User: The target is a DUF4168 domain-containing protein from Flavobacterium.

Target sequence: MKNFLVVGILFFSLVSFAQKTTQATLTSPQTTKSAGIDVKKVESNLEELSTVLTLTEQQRESFKELFTTKYRLLNEATGGSEERKEIIYQTIARKIEASIPADQFEKLKANKEVFHNITH

Starting nanobody: QVQLVESGGGLVQAGGSLRLSCAASGRISNIFTMGWFRQAPGKERDIVAAIFPVDGGTYYADSVKGRFTISRDNAKNTVYLQMNSLKPEDTAVYYCNALYFDSGGGRDGESWGQGTQVTVSS

Predicted structure:
């Protein structure tokens, strides 16, 4: 069992996390500093994307996963060459293109600022 | 989830040619980018070339444009790097790389091969 059920604020909607153990010592119920930065960047990408496209719930979850992967790859590329990051950018752009109908992708690509921010 | 095996390295005289191969196995349908990086002693690992299977697009580092060609054999899930007009400064360990997205459960990632040595003597 790797997931904890973490109860922070009383009106948290509980996501189904299995805890590592039922003997949870909740000494640190809030670990938002590092996770908040990553989640915040992913949510920012989702918000920007939503200004251009109307996403289904399934599309929203898929893009959440994609942007999470983008930031993980970019973090692993820290200290590497800018050319490695460029390959990641171009890969993400192609994954987005493969994930939506062509007319939606053209609409997205036409918004240069949003397209830049969600691929970088 | 994706395994990469390089081959084709060796010792060659300046001006000569080599062809590197990188065979991919595992969940290969999810690969969006394959490429070659190289690392000379005491240097950072640098991009050499990349190919994007979905549309066949390519990328080349300026130092190899016109001399190196990346290509892919879809039937064998193998990427090649044809290296012509080799120079001593091309001496490095060459690594195959893949970026992949797994729609089945967050197994997105990056894979590297073990590396193959290319040595170009003057």
């Amino acid at each position: 069992m790797k997931n904890f059920l973490v109860v922070g604020i009383l009106f948290f909607s509980l996501v189904s996390f299995a805890q590592k153990t039922t003997q949870a010592t909740l000494t640190s119920p809030q670990t938002t500093k590092s996770a908040g930065i990553d989640v915040k960047k992913v949510e920012s990408n989702l918000e920007e994307l939503s200004t251009v496209l109307t996403l289904t719930e399934q599309q929203r979850e898929s893009f959440k996963e994609l942007f999470t992967t983008k930031y993980r790859l970019l973090n692993e590329a820290t200290g590497g060459s800018e050319e490695r990051k460029e390959i990641i950018y171009q890969t993400i752009a192609r994954k987005i293109e493969a994930s939506i109908p062509a007319d939606q992708f053209e609409k997205l690509k036409a918004n240069k600022e949003v397209f830049h921010n969600i691929t970088h | 989830q994706v395994q990469l095996v390089e081959s084709g390295g060796g010792l060659v005289q300046a001006g000569g040619s080599l062809r590197l191969s990188c065979a991919a196995s595992g969940r290969i349908s999810n690969i969006f980018t394959m490429g070659w990086f190289r690392q000379a002693p005491g240097k950072e690992r640098d991009i050499v070339a990349a190919i994007f299977p979905v549309d066949g697009g390519t990328y080349y580092a300026d130092s190899v444009k016109g001399r190196f060609t990346i290509s892919r054999d879809n039937a064998k899930n193998t990427v090649y790097l044809q290296m012509n007009s080799l120079k001593p400064e091309d001496t490095a360990v060459y690594y195959c790389n893949a970026l992949y997205f797994d729609s089945g459960g967050g197994r997105d990632g990056e894979s590297w091969g073990q590396g193959t040595q290319v040595t170009v003597s003057s």

All structures and mutation effects here are inferred from computational predictions rather than measured.

With each chain numbered sequentially, does the first step, p.Gly105Ala with p.Gly106Asn in the binder, tend to improve or spoil binding?

Reply: It is predicted to do neither. Neither CDR3 position holds a steady contact with the target before or after, so the added side chains seem to have nothing to act on. The starting sequence remains the working design.

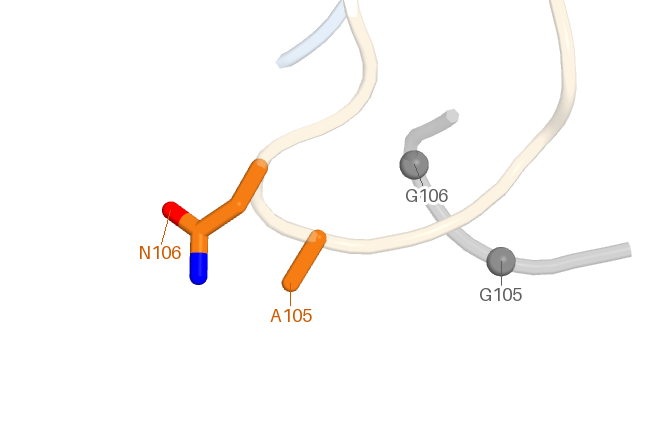
The sites of p.Gly105Ala and p.Gly106Asn, with old residues in gray and new ones in orange; target residues, blue in close-ups, are too distant to appear here. In every panel, a dashed line is a polar contact in that particular model; the text counts only contacts that most of the models share.

User: Identify the impact of p.Ala50Arg on binding strength.

Reply: Predicted binding strength decreases sharply. Ala50 in CDR2 rests against the target's Ile87. Arginine instead lies against target Leu73 and Glu76, forming a salt bridge with the latter, and the binder sits differently. The original fit probably has no room for so long a side chain. Alanine stays.

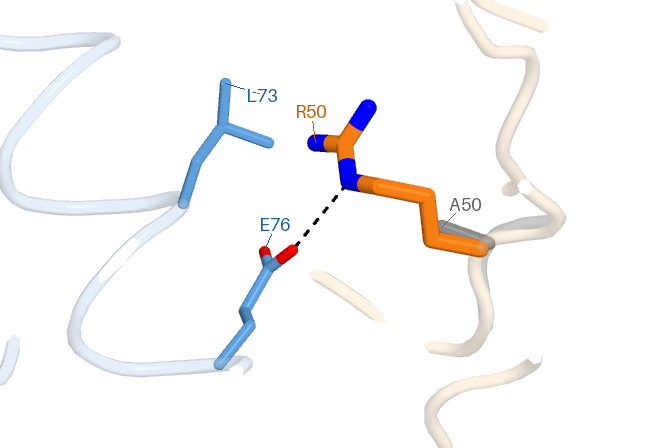
The p.Ala50Arg mutation with target Leu73 and Glu76.

User: Rate p.Thr33Val with p.Gly106Arg: helps, hurts, or neutral?

Reply: Hurts badly, by prediction. Thr33 in CDR1 hydrogen-bonds to target Thr91. Valine is similar in size but has no hydroxyl, and it only grazes Thr91 and nearby Ile87. In CDR3, Arg106 brushes target Glu65, where glycine had no lasting contact. The lost hydrogen bond is a plausible cause, though the two mutations are not separated. Neither is kept.

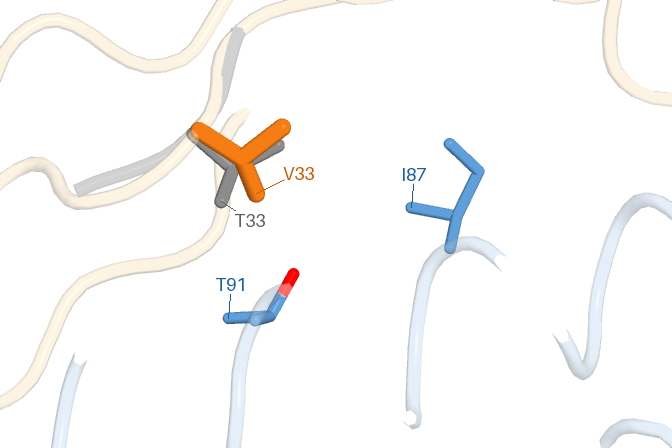
The p.Thr33Val mutation with target Ile87 and Thr91.

User: Is the variant with p.Val54Trp and p.Leu99Phe going to bind the target worse?

Reply: Yes, it is expected to bind worse. In CDR2, Val54 leans on target Arg94, whereas tryptophan lies against Glu97 and Ala98. In CDR3, Phe99 keeps leucine's contacts with target Leu73 and Thr91 and adds Ile88, while the binder's Phe101 shifts from target Thr69 to Leu66. The extra bulk may disturb neighbouring contacts, but either mutation could be responsible. Both are dropped.

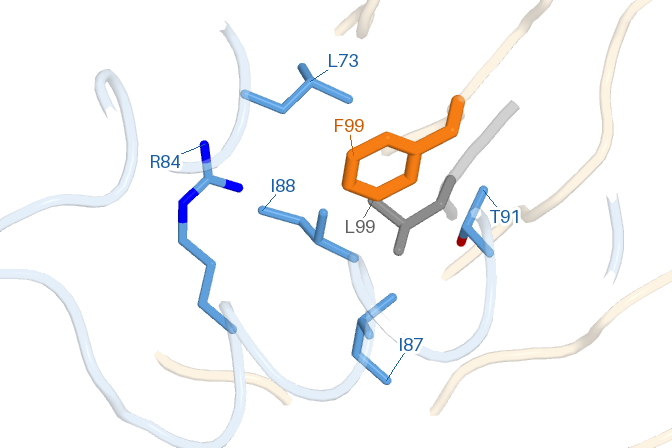
The p.Leu99Phe mutation among target Leu73, Arg84, Ile87, Ile88 and Thr91.

User: Does p.Leu99Ile make the binder–target association less stable?

Reply: No, the modelled association becomes more stable. Isoleucine stays against target Thr91 and gives up leucine's contact with Leu73, so the contacts alone do not explain the gain. Branching closer to the backbone may suit this part of CDR3. The working design now carries Ile99.

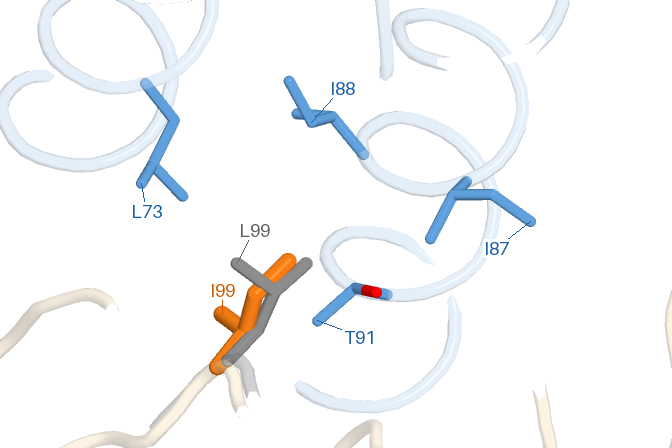
The p.Leu99Ile mutation among target Leu73, Ile87, Ile88 and Thr91.

User: Do p.Gly57Arg and p.Tyr59Leu together tend to improve or spoil binding?

Reply: They are predicted to spoil it severely. In CDR2, Gly57 hardly reaches target Arg94. Arginine forms a salt bridge with target Glu97 but also presses against Arg94, another positive charge. Leu59 meets target Gln90 in place of tyrosine's partners, Glu83 and Ile87. The binder's Ala50 and Val54 also lose their packing, while framework contacts rearrange. Repulsion and the missing aromatic ring could both contribute. The working design is unchanged.

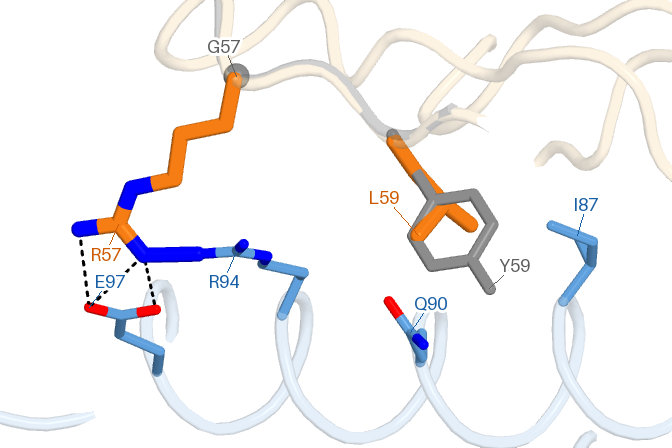
The p.Gly57Arg and p.Tyr59Leu mutations with target Ile87, Gln90, Arg94 and Glu97.

User: What is the impact of p.Thr33Lys with p.Asp55Asn on binding strength?

Reply: Computed binding strength decreases greatly. The pair removes the Thr33 hydroxyl that bonds to target Thr91, and the charge that lets Asp55 in CDR2 form a salt bridge with target Arg94. The variant cannot be placed reliably on the target, so its new contacts are unknown, and the blame cannot be divided. Both are discarded.

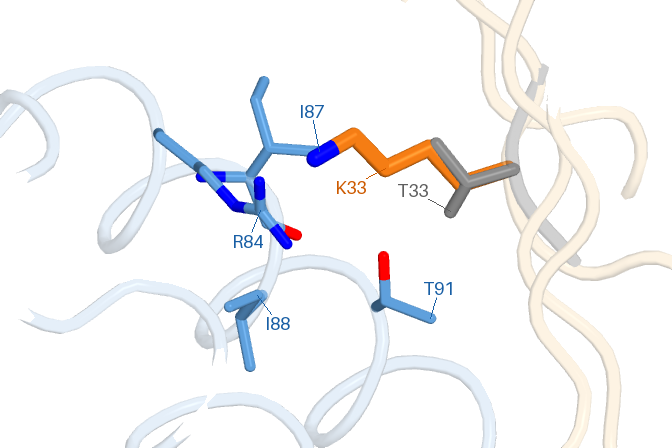
The p.Thr33Lys mutation laid onto the earlier pose, with target Arg84, Ile87, Ile88 and Thr91.

User: Does p.Asp55Glu help, hurt, or make no difference?

Reply: It hurts predicted binding. Aspartate both touches target Arg94 and pairs with its charge. Glutamate, one carbon longer, loses these interactions and ends up near the target's negative Glu97. The binder's Val54 also leaves Arg94. Reach appears to matter here as well as charge, and Asp55 stays.

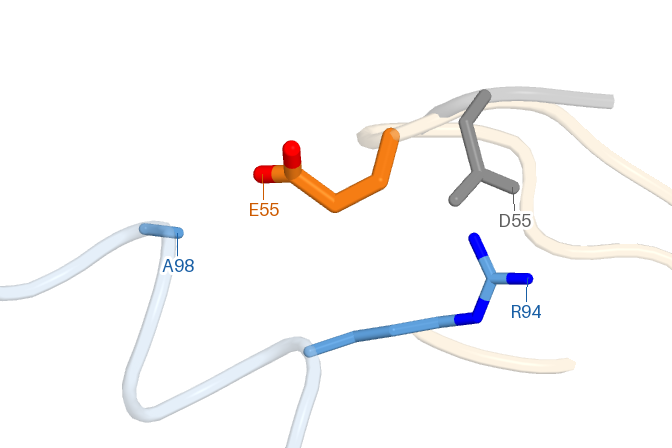
The p.Asp55Glu mutation with target Arg94 and Ala98.

User: Is the p.Phe32Lys variant going to bind worse?

Reply: Yes, far worse in the prediction. Phe32 in CDR1 lies across target Arg94, Lys95 and Ala98, while lysine only skims Thr91 and Lys95. The binder's Tyr59 also loses contact with target Glu83. An aromatic ring can cover the hydrocarbon stems of arginine and lysine, whereas another flexible, positive side chain probably fits poorly and is repelled. Phe32 is retained.

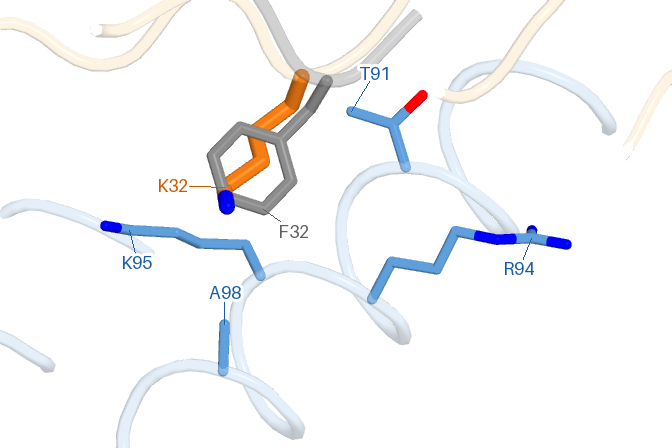
The p.Phe32Lys mutation with target Thr91, Arg94, Lys95 and Ala98.

User: Do p.Phe32Arg and p.Pro53Val make the association less stable?

Reply: Yes, the predicted association becomes less stable. Arg32 loses the ring's packing and puts a positive charge near target Lys95. Position 53 in CDR2 makes no lasting contact as proline or valine. The resemblance to the lysine result points toward position 32, without isolating it. Neither mutation is kept from this step.

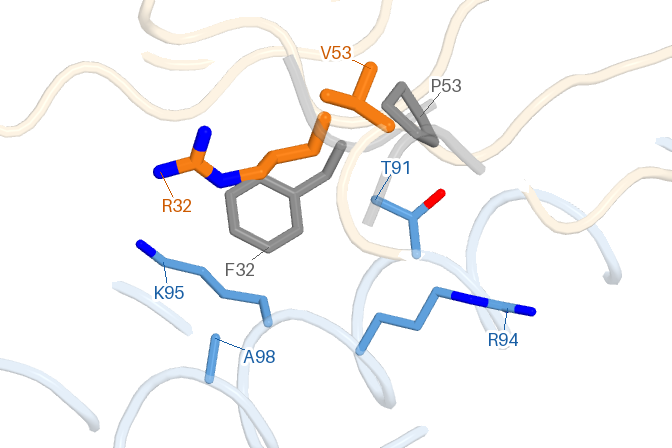
The p.Phe32Arg and p.Pro53Val mutations with target Thr91, Arg94, Lys95 and Ala98.

User: Tell me whether p.Phe101His with p.Gly109Tyr tends to improve or spoil binding.

Reply: The pair is expected to spoil it badly. Phe101 in CDR3 nestles among target Thr69, Thr91, Ile92 and Lys95, and the smaller, more polar histidine holds none of them. Tyr109 just brushes target Arg72, where glycine had no steady partner. The binder's Asp108 gains a salt bridge to target Lys95, but its Phe32 slips off target Arg94 and Ala98. Losing a hydrophobic anchor is the likely cause, though replacing a flexible glycine may also matter. Both are dropped.

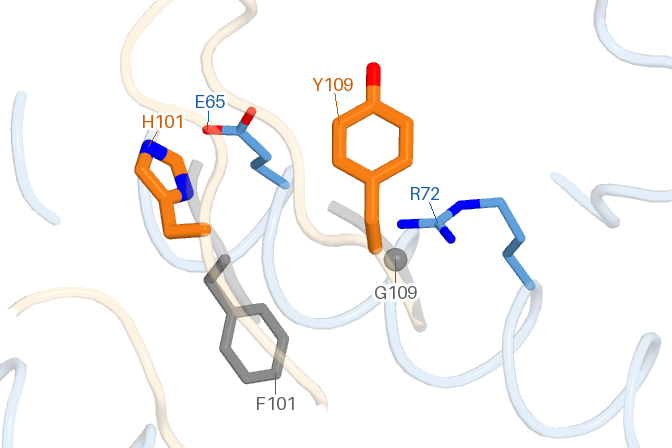
The p.Phe101His and p.Gly109Tyr mutations with target Glu65 and Arg72.

User: Identify the impact of p.Asp55Gln on binding strength.

Reply: Modelled binding strength decreases. Glutamine still lies against target Arg94 and hydrogen-bonds to its backbone, but cannot make aspartate's salt bridge. The binder's Gly56 gains a backbone hydrogen bond with that arginine, while its Val54 loses touch with it. The new neutral bonds apparently do not replace the charge pair, so Asp55 remains.

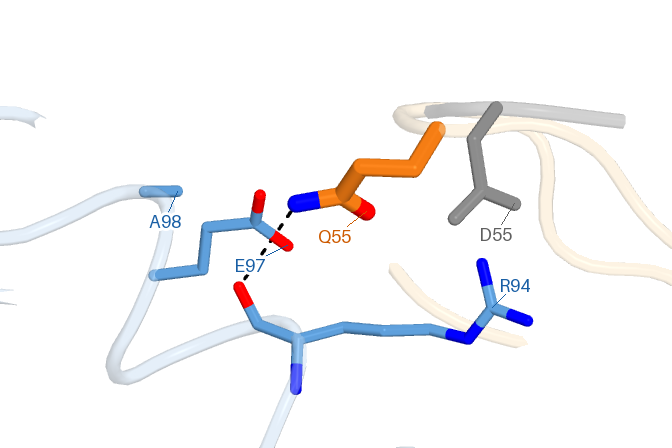
The p.Asp55Gln mutation with target Arg94, Glu97 and Ala98.

User: Rate p.Gly57Ile with p.Asp108Ser: helps, hurts, or neutral?

Reply: Helps, according to the prediction. Ile57, like glycine, only grazes target Arg94. In CDR3, Ser108 keeps the packing against target Thr69 and the backbone hydrogen bond with Arg72, but loses aspartate's hydrogen bond to Thr69. The binder's Asp46 is no longer near the like charge of target Glu83, while binder Ile47 and Asp55 lose some packing. These contacts offer no clear explanation, and neither mutation can take sole credit. Both join the working design.

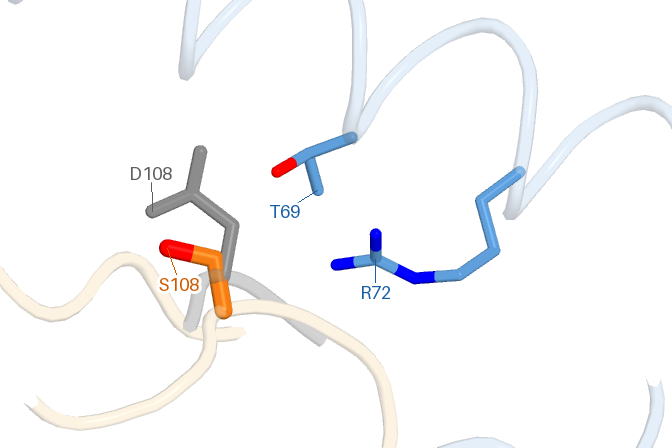
The p.Asp108Ser mutation with target Thr69 and Arg72.

User: Is the variant with p.Phe52Tyr and p.Pro53Val going to bind worse?

Reply: No, it is predicted to bind better. Tyr52 in CDR2 preserves phenylalanine's contacts with target Ile87, Gln90 and Arg94, and position 53 still has no steady partner. The binder's Thr33 now nestles against target Thr91, and its Asp55 settles back against target Arg94. The pair may subtly reshape the loop, though their separate effects are unknown. Both are carried forward.

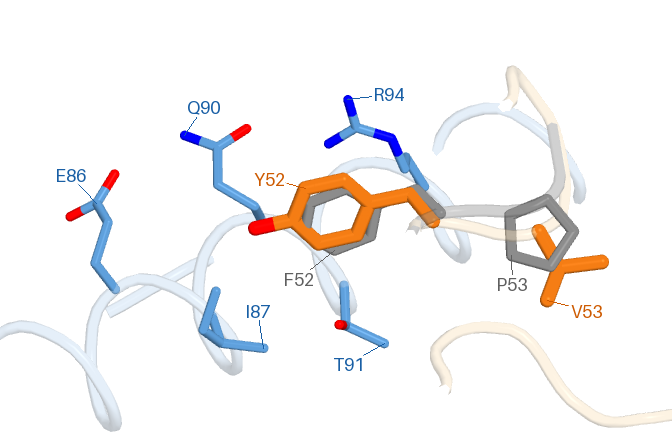
The p.Phe52Tyr and p.Pro53Val mutations with target Glu86, Ile87, Gln90, Thr91 and Arg94.

User: Do p.Tyr59Phe and p.Gly106Phe make the association less stable?

Reply: No, computed stability is about the same. Phe59 covers target Glu83 and Ile87 as tyrosine does, suggesting that the ring matters more than the hydroxyl. Phe106 adds only a glancing touch on target Glu65. The working design stays as it is.

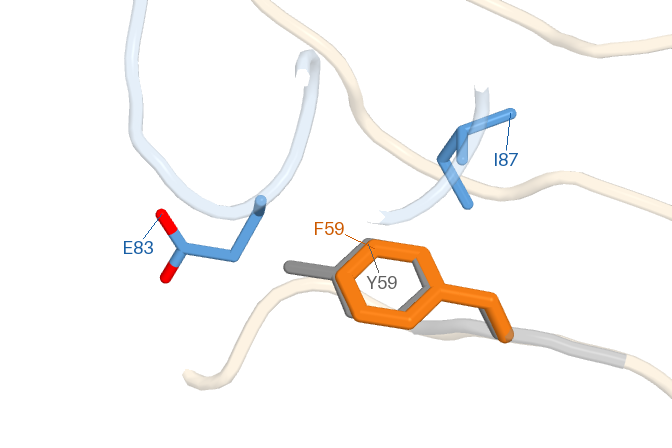
The p.Tyr59Phe mutation with target Glu83 and Ile87.

User: Does p.Gly105Leu tend to improve or spoil binding?

Reply: In the prediction it seems to do neither. Like glycine and the earlier alanine, leucine finds no steady target contact at this CDR3 position. It is not adopted.

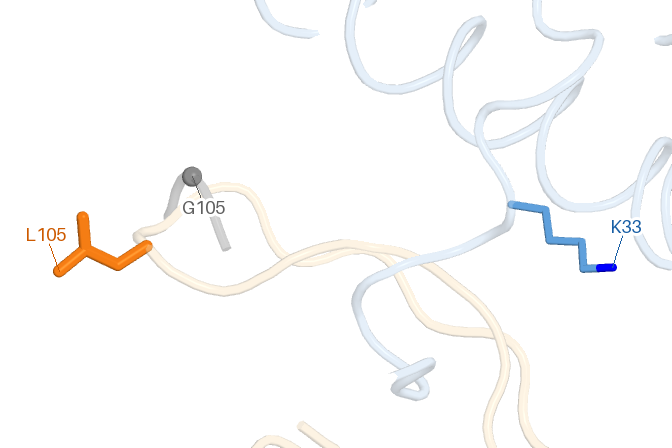
The p.Gly105Leu mutation with target Lys33.

User: Which design is best overall, and what does this target want from a binder?

Reply: The best carries p.Phe52Tyr, p.Pro53Val, p.Gly57Ile, p.Leu99Ile and p.Asp108Ser. It is predicted to bind far better than the starting nanobody, with a confidently modelled interface.

Final sequence: QVQLVESGGGLVQAGGSLRLSCAASGRISNIFTMGWFRQAPGKERDIVAAIYVVDGITYYADSVKGRFTISRDNAKNTVYLQMNSLKPEDTAVYYCNAIYFDSGGGRSGESWGQGTQVTVSS

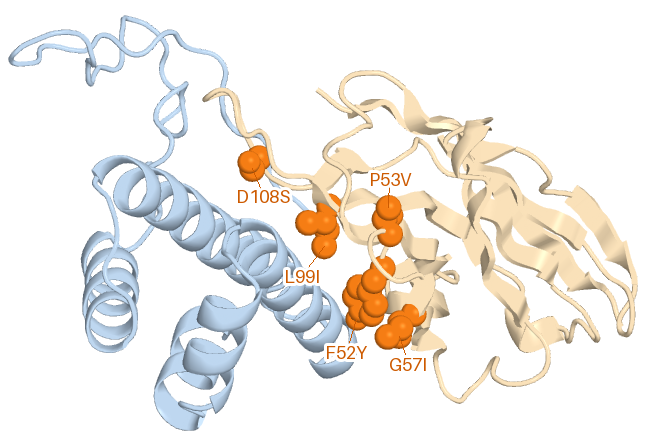
The whole final complex, with the target pale blue, the binder pale orange and side chains that differ from the start as orange spheres.

The predictions favor aromatic rings laid against the target's helices: binder Phe32 on Arg94, Lys95 and Ala98; Phe101 among Thr69, Thr91, Ile92 and Lys95; Tyr52 on Ile87, Gln90 and Arg94; and tyrosine or phenylalanine at 59 on Glu83 and Ile87. Between these, they favor a small Ala50 against target Ile87 and isoleucine at 99 against target Thr91. The preferred polar partners are Thr33, hydrogen-bonded to target Thr91, and Asp55, with the charge and length to pair with target Arg94. Binder Ile57 with Ser108, and Tyr52 with Val53, are supported only as pairs.

The predictions argue against positive charge at binder position 32, a long side chain at 50, and lengthening or neutralizing Asp55. Less directly, they warn against arginine at 57 and against giving up Thr33, Phe101 or the ring at 59. Binder positions 105 and 106 hardly engage the target and show no gain from the side chains tried.